The target is a two-component system response regulator from Verrucomicrobiota.

Target sequence: MKQRLLIVDDEPQIRELLGMFLEQKGFEIYRAGTAQECLDRVKASHPDLVVLDINLAGEDGLEVLVQIKELRPITKVVMLTGMGFLEDLLKEALNKGADGYVSKVLPMDELLAAIRRILPAA

Starting antibody Fv, with the heavy and light chains each numbered sequentially: VH: EVQLVESGGGVVQPGGSLRLSCAVSGFTFSGLFSHWVRQAPGKGLDWVSLIYGSTGKTYYADSVKGRFTISRDSSKNSLYLQMNSLRTEDTALYYCAKHEKIKDHFFYFNVLIWGQGTMVTVSS VL: DIQMTQSPSSLSASVGDRVTITCRASQSVEENLNWYQQKPGKAPKLLIYVAYELASGVPSRFSGSGSGTDFTLTISSLQPEDFATYYCQQNKKYGMTFGPGTKVDIK

Modelled complex:
Amino acid sequence: MKQRLLIVDDEPQIRELLGMFLEQKGFEIYRAGTAQECLDRVKASHPDLVVLDINLAGEDGLEVLVQIKELRPITKVVMLTGMGFLEDLLKEALNKGADGYVSKVLPMDELLAAIRRILPAA
Amino acid sequence: EVQLVESGGGVVQPGGSLRLSCAVSGFTFSGLFSHWVRQAPGKGLDWVSLIYGSTGKTYYADSVKGRFTISRDSSKNSLYLQMNSLRTEDTALYYCAKHEKIKDHFFYFNVLIWGQGTMVTVSS
Amino acid sequence: DIQMTQSPSSLSASVGDRVTITCRASQSVEENLNWYQQKPGKAPKLLIYVAYELASGVPSRFSGSGSGTDFTLTISSLQPEDFATYYCQQNKKYGMTFGPGTKVDIK
Repeated sequence: MKQRLLIVDDEPQIRELLGMFLEQKGFEIYRAGTAQECLDRVKASHPDLVVLDINLAGEDGLEVLVQIKELRPITKVVMLTGMGFLEDLLKEALNKGADGYVSKVLPMDELLAAIRRILPAA
Repeated sequence: EVQLVESGGGVVQPGGSLRLSCAVSGFTFSGLFSHWVRQAPGKGLDWVSLIYGSTGKTYYADSVKGRFTISRDSSKNSLYLQMNSLRTEDTALYYCAKHEKIKDHFFYFNVLIWGQGTMVTVSS
Repeated sequence: DIQMTQSPSSLSASVGDRVTITCRASQSVEENLNWYQQKPGKAPKLLIYVAYELASGVPSRFSGSGSGTDFTLTISSLQPEDFATYYCQQNKKYGMTFGPGTKVDIK
């Protein structure tokens, strides 16, 4: 069975771009544009991994991370960030239960590599 | 679309106190990073403090730690800086700054947007 | 905290000159370095982010390079509106710090 990924980003073009890229790599893709949509899809679809933007239309992605882990502790979460506090944000994300952390300045292959480290056997 | 307006500056004697405000408009308050940055007349930019996250975690420059307190009120969409035990070296234009999402290449990046500043003068 | 330094502290140049400003961090900030332009009486304006990417609306005569601890801002052909003070700023860690600034004056 295909591993299930939830892509959470408030920009439709980015959701579609990442979704298409990862779908071509053999994943089943779910999408959310808000914190509430993200939590609803975690409940309904039980994704194996969530790719979560830290700045979600002005909402705090680190708080959404905490809520995902409260709902389903086994769901993996990789944070995406364009924020400049990468080292301190990494510490905070790890303390809140994140499984990975990728800067948006890196190529999409770096996100894929992080996902494959966390979900081997894809 | 996002606008930051600082207020509460003025002239105060050493040892005094002031409270700066920053009204944020053009979006719903998010709990993401908000900063105070200052600039003494004729000098460079000096980061002062930040507050972030829904829990309101704070961090301060060593030069102001223990004297300044950053806070925010999400119901008023406002950021504050309480300044106590003011010294002459605290004289500066105080900017409020907040992260805004901009699009570039394949991803959005968070960069700082700035208000115009409010002047604080500490002199006898 | 990460200390930032800039060189030179000031320079005088003519319209059309190539200007180079350097910035050094006390420890690696990787590519987490921004450049700002500030004119008198105005708030700082973002020019370059992630060491080399131009902010929206910034003319192509501006460029940034570097990684780790050493960074450069270049203006390929100085224009009258480019006379200002330029700051580098690291944003790898909380307590983001600014360089002391480089003032570019008309010769």

All structures and binding effects here are computed, so treat them as plausible estimates rather than measurements.

How does the mutant with light N91W and K93D stack up against the starting design, our first running best?

Result: It is predicted to fall behind. Light Asn91 packs on the target's Gly84 and makes a backbone hydrogen bond with Phe85, while light Lys93 forms a salt bridge with target Glu87. The mutant has no reliable pose. Tryptophan may be too bulky, and aspartate would face a like charge, but either mutation could be responsible.

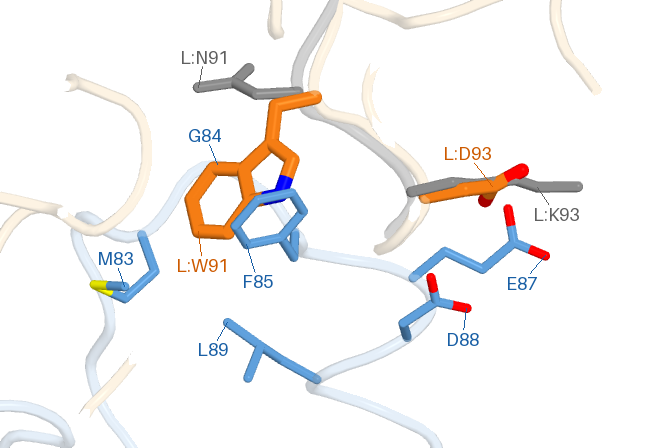
Light N91W and K93D on the earlier pose near target Gly84, Phe85 and Glu87, with old side chains gray, new ones orange and target residues blue. The close-ups each come from a single predicted structure, whose polar contacts are dashed; the text counts only contacts that most of the models share.

Good or bad for binding: heavy F33T, F107Y, Y108V and F109Y together?

Result: Bad, by prediction. Heavy Phe33 lies against the target's Met83, Phe85 and Leu89. In CDR-H3, Phe107 contacts target Leu18, Lys104 and Met108, Tyr108 contacts Glu11 and Ile14, and Phe109 contacts Lys104 and Val105. Shrinking some rings and adding hydroxyls to others may spoil this largely nonpolar packing, though the mutant's placement is too uncertain to tell.

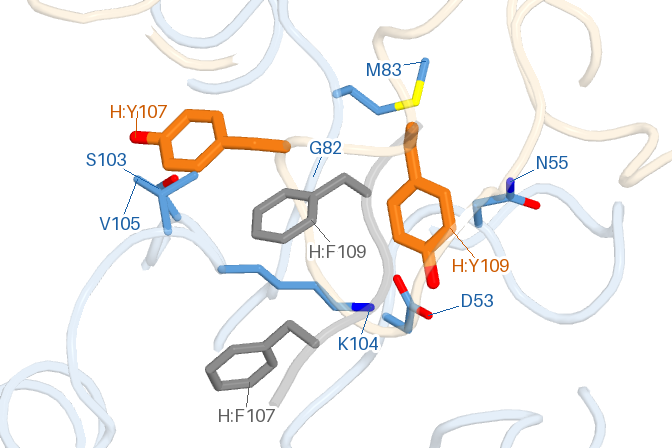
Heavy F107Y and F109Y on the earlier pose, near target Gly82, Lys104 and Val105.

Is the heavy K57H mutant a better binder than the running best?

Result: No, it is predicted to be poorer. Heavy Lys57, in CDR-H2, forms a salt bridge with target Glu92. Histidine is shorter and mostly uncharged, so it probably cannot keep that pairing, although no dependable pose is available to confirm this.

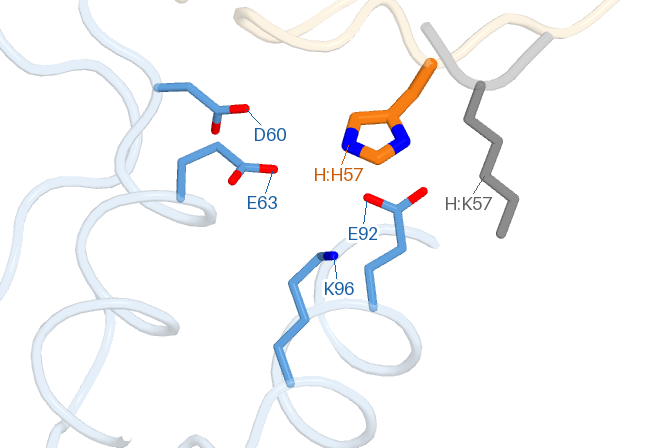
Heavy K57H near target Asp60, Glu63, Glu92 and Lys96.

Where does the mutant with heavy S54Y and light K93I stand against the running best?

Result: Behind it in predicted binding. Heavy Ser54 only grazes the target's Asp60 and Glu63, and tyrosine may crowd that spot. Isoleucine at light 93 cannot form the salt bridge with target Glu87. The mutant's pose is unresolved, so the cost cannot be divided between the two.

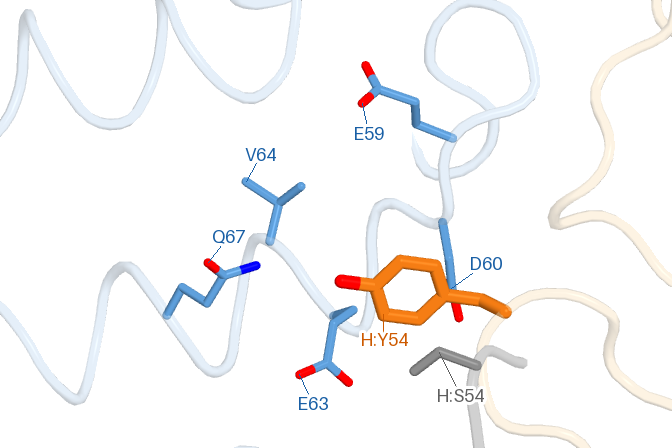
Heavy S54Y on the earlier pose, near target Glu59, Asp60 and Glu63.

Does light K92P help or hurt binding?

Result: It is expected to hurt. Light Lys92, in CDR-L3, hydrogen bonds through its backbone to the backbone of target Leu86 and Glu87. Proline has no amide hydrogen and restricts the loop's shape, so it plausibly disrupts this pairing. That remains an inference, since the mutant cannot be placed with confidence.

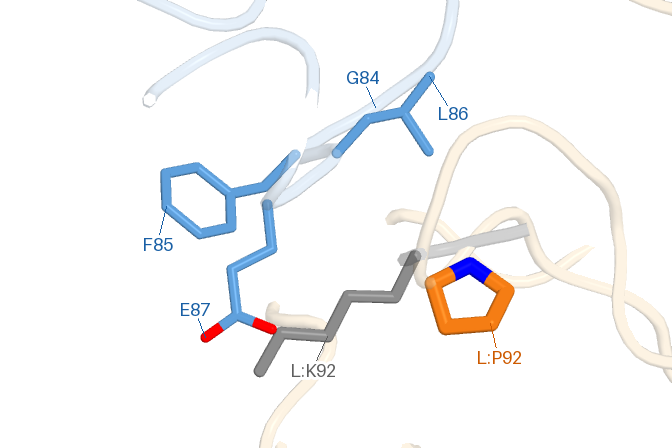
Light K92P beside target Phe85, Leu86 and Glu87.

Do heavy Y108G and light N91L together make a better binder than the running best?

Result: Yes, a better one by prediction, and this mutant becomes the running best. Light Leu91 keeps the backbone hydrogen bond with target Phe85 and now packs on that residue instead of Gly84, a natural match for a nonpolar side chain. Heavy Gly108 gives up the tyrosine's hydrogen bond to target Glu11 and its packing on Glu11 and Ile14, while neighboring heavy Leu107's forerunner, Phe107, gains a backbone hydrogen bond to target Lys104. Glycine may let the loop settle differently, but neither mutation is tested alone.

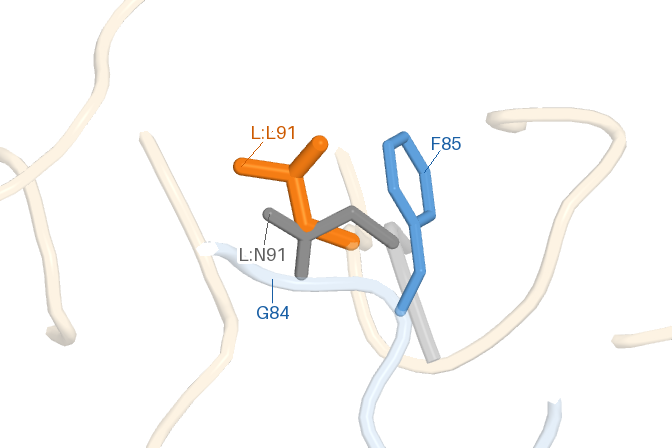
Light N91L beside target Gly84 and Phe85.

How does heavy Y52R compare with the running best on binding?

Result: It is predicted to come out ahead, and it is carried forward. In the running best, heavy Tyr52 rests on the target's Leu62 and Leu89. Arginine instead forms salt bridges with target Asp60 and Glu92. These apparently outweigh the nearby positive charge of target Lys96, the loss of heavy Lys57's salt bridge with Glu92 and the loss of heavy Ser54's hydrogen bond to Asp60.

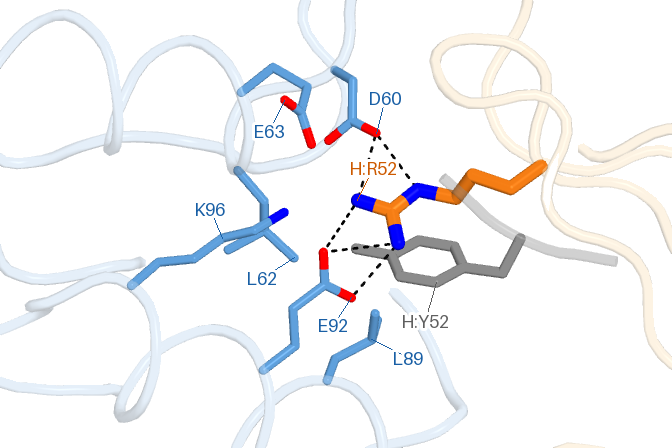
Heavy Y52R among target Asp60, Leu62, Leu89, Glu92 and Lys96.

Good or bad for binding: heavy L32N with light Y94K?

Result: Very bad, according to the prediction. Heavy Leu32, in CDR-H1, nestles against the target's Ile54, Asn55, Asp60 and Met83, whereas asparagine only brushes Gly58. Light Tyr94 packs on target Phe85 and Asp88 and makes a backbone hydrogen bond to Asp88, while lysine keeps only the Phe85 contact. Heavy Phe33 and His99 also lose touch with Phe85. The damage likely reflects lost packing at both sites.

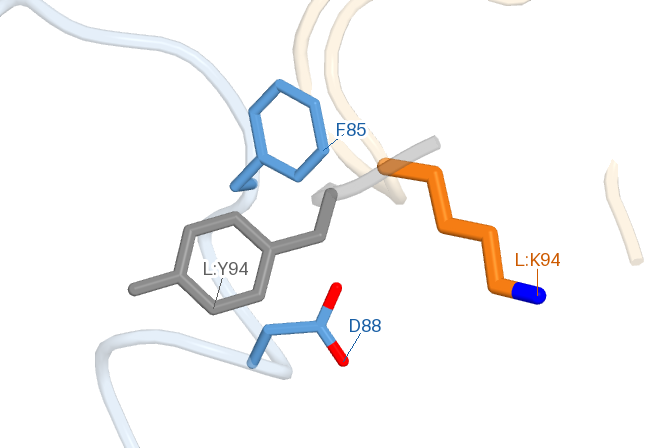
Light Y94K near target Phe85 and Asp88, with the old binder laid onto the new pose.

Does heavy F109G bind better than the running best?

Result: No, its predicted binding is poorer. Heavy Phe109 covers the target's Lys104 and Val105, while glycine makes only a glancing contact with Gly82. Heavy Phe107 also loses its backbone hydrogen bond to target Lys104, and heavy Asn110 its packing on Asn55. The ring may therefore both cover the target and steady the loop.

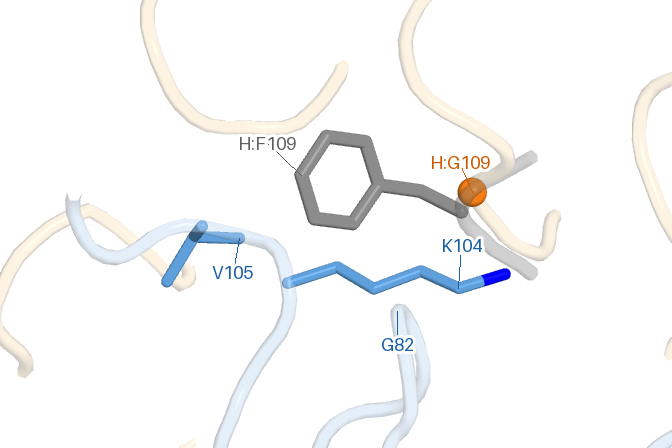
Heavy F109G near target Gly82, Lys104 and Val105.

How does heavy N110D stack up against the running best?

Result: Roughly level in predicted binding, so Asn110 stays. Both side chains hydrogen bond to target Asn55 and pack on Asn55 and Met83, and the backbone bond with target Gly82 persists. Their near-identical shape seems to matter more here than their charge.

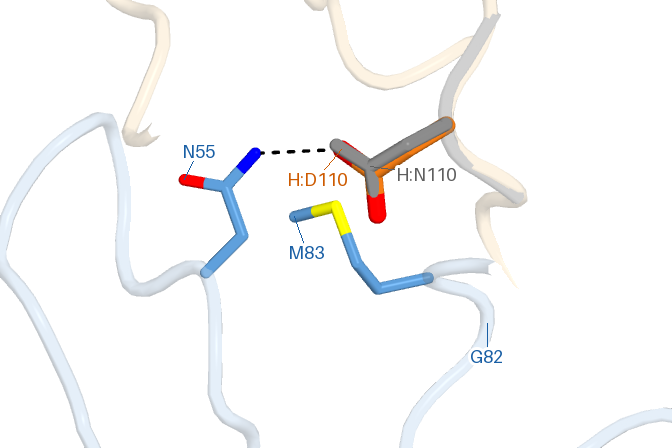
Heavy N110D beside target Asn55, Gly82 and Met83.

Is heavy F107L good or bad for binding?

Result: Neither, by prediction, and the running best is unchanged. Heavy Phe107's steady contact at this stage is its backbone hydrogen bond to target Lys104. Leucine keeps it and adds some packing on Lys104, which suggests that an aromatic ring is not required.

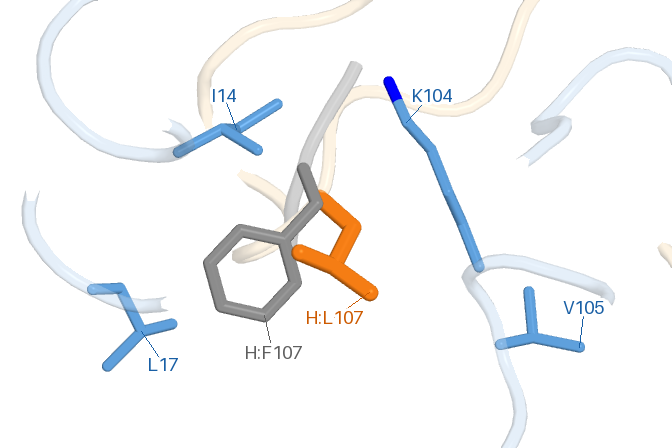
Heavy F107L near target Ile14, Leu17, Lys104 and Val105.

Is the heavy L32K mutant a better binder than the running best?

Result: No, it is predicted to be far poorer. Lysine hydrogen bonds to and rests on target Asn55, but abandons leucine's packing on Ile54, Asp60 and Met83. It forms no salt bridge despite the acidic residues nearby. Together with the earlier asparagine mutant, this suggests the site needs nonpolar bulk.

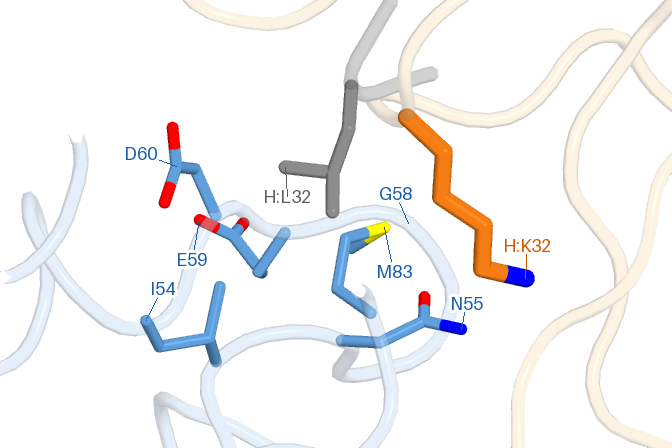
Heavy L32K near target Ile54, Asn55, Asp60 and Met83.

How does the mutant combining heavy S30R, F106G and F107L with light K92L compare with the running best?

Result: It is ahead in predicted binding and becomes the running best. Heavy Ser30 only skims target Gly58, whereas arginine reaches Glu59 to form a salt bridge. Heavy position 106 has no lasting contact before or after. Heavy Leu107 keeps its backbone bond and now packs on the target's Ile14, Leu17, Leu18, Lys104 and Met108, and heavy Lys103 gains a salt bridge with target Glu11. Light Leu92 preserves the backbone bonds with target Leu86 and Glu87, though it no longer packs on Leu86.

Because F107L alone is level, the gain seems to need at least one of the other mutations. Gly106 may free the loop to seat the leucine, but this is not tested separately.

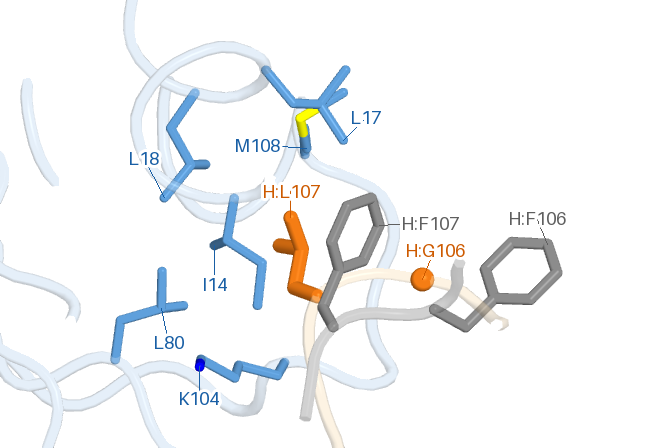
Heavy F107L and F106G near target Ile14, Leu17, Leu18, Lys104 and Met108.

Good or bad for binding: light Y94S?

Result: Very bad, as modelled. Serine scarcely reaches target Phe85 and loses the tyrosine's packing and backbone hydrogen bond with Asp88. Light Lys93 also stops packing on target Glu87, and light Met96 on Phe85. The ring probably supports this whole stretch of CDR-L3, consistent with the earlier lysine mutant.

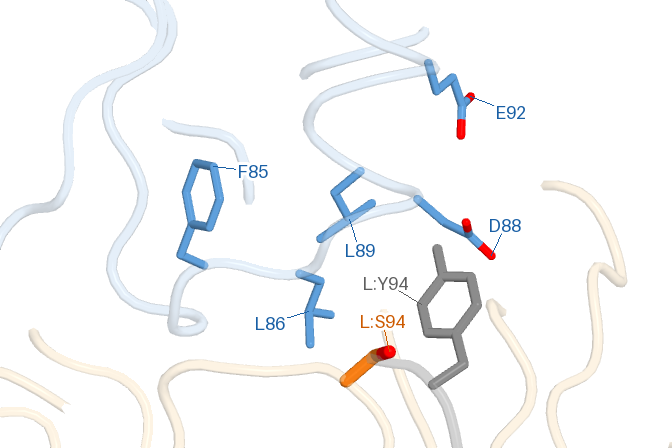
Light Y94S near target Phe85, Asp88 and Leu89.

The overall best design carries heavy S30R, Y52R, F106G, F107L and Y108G with light N91L and K92L. It is predicted to bind far better than the start, with moderate confidence in the modelled interface.

Final sequence: VH: EVQLVESGGGVVQPGGSLRLSCAVSGFTFRGLFSHWVRQAPGKGLDWVSLIRGSTGKTYYADSVKGRFTISRDSSKNSLYLQMNSLRTEDTALYYCAKHEKIKDHGLGFNVLIWGQGTMVTVSS VL: DIQMTQSPSSLSASVGDRVTITCRASQSVEENLNWYQQKPGKAPKLLIYVAYELASGVPSRFSGSGSGTDFTLTISSLQPEDFATYYCQQLLKYGMTFGPGTKVDIK

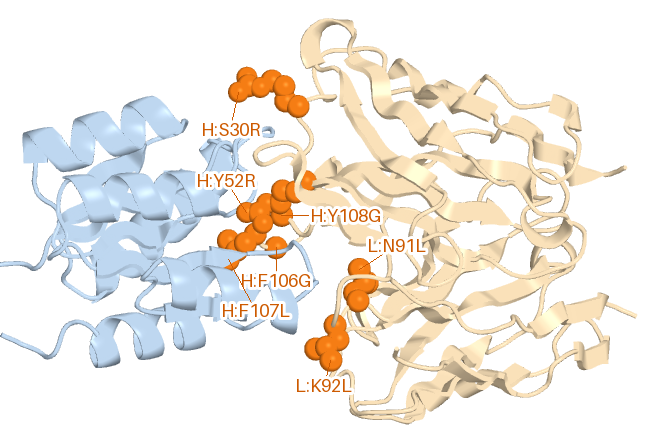
The final complex, with the target pale blue, the binder pale orange and side chains that differ from the start as orange spheres.

The predictions favor a binder that surrounds the target's Met83 and Phe85 with nonpolar and aromatic side chains: heavy Leu32, Phe33 and His99, and light Leu91, Tyr94 and Met96. They also favor a ring at heavy 109 against target Val105, leucine or phenylalanine at heavy 107, and backbone pairing from light 91 and 92 to target residues 85 to 87. Heavy 110 accepts asparagine or aspartate, and heavy 108 needs no ring.

Around this core, they favor positive charges facing the target's acids: heavy Arg52 at Asp60 and Glu92, heavy Arg30 at Glu59, heavy Lys103 at Glu11 and light Lys93 at Glu87. Heavy Lys101, never mutated here, pairs with target Asp9, Asp10 and Asp53.

They argue most strongly against a polar residue at heavy 32 or losing the ring at light 94. Also disfavored are glycine at heavy 109, proline at light 92 and removing a salt bridge with nothing to take its place.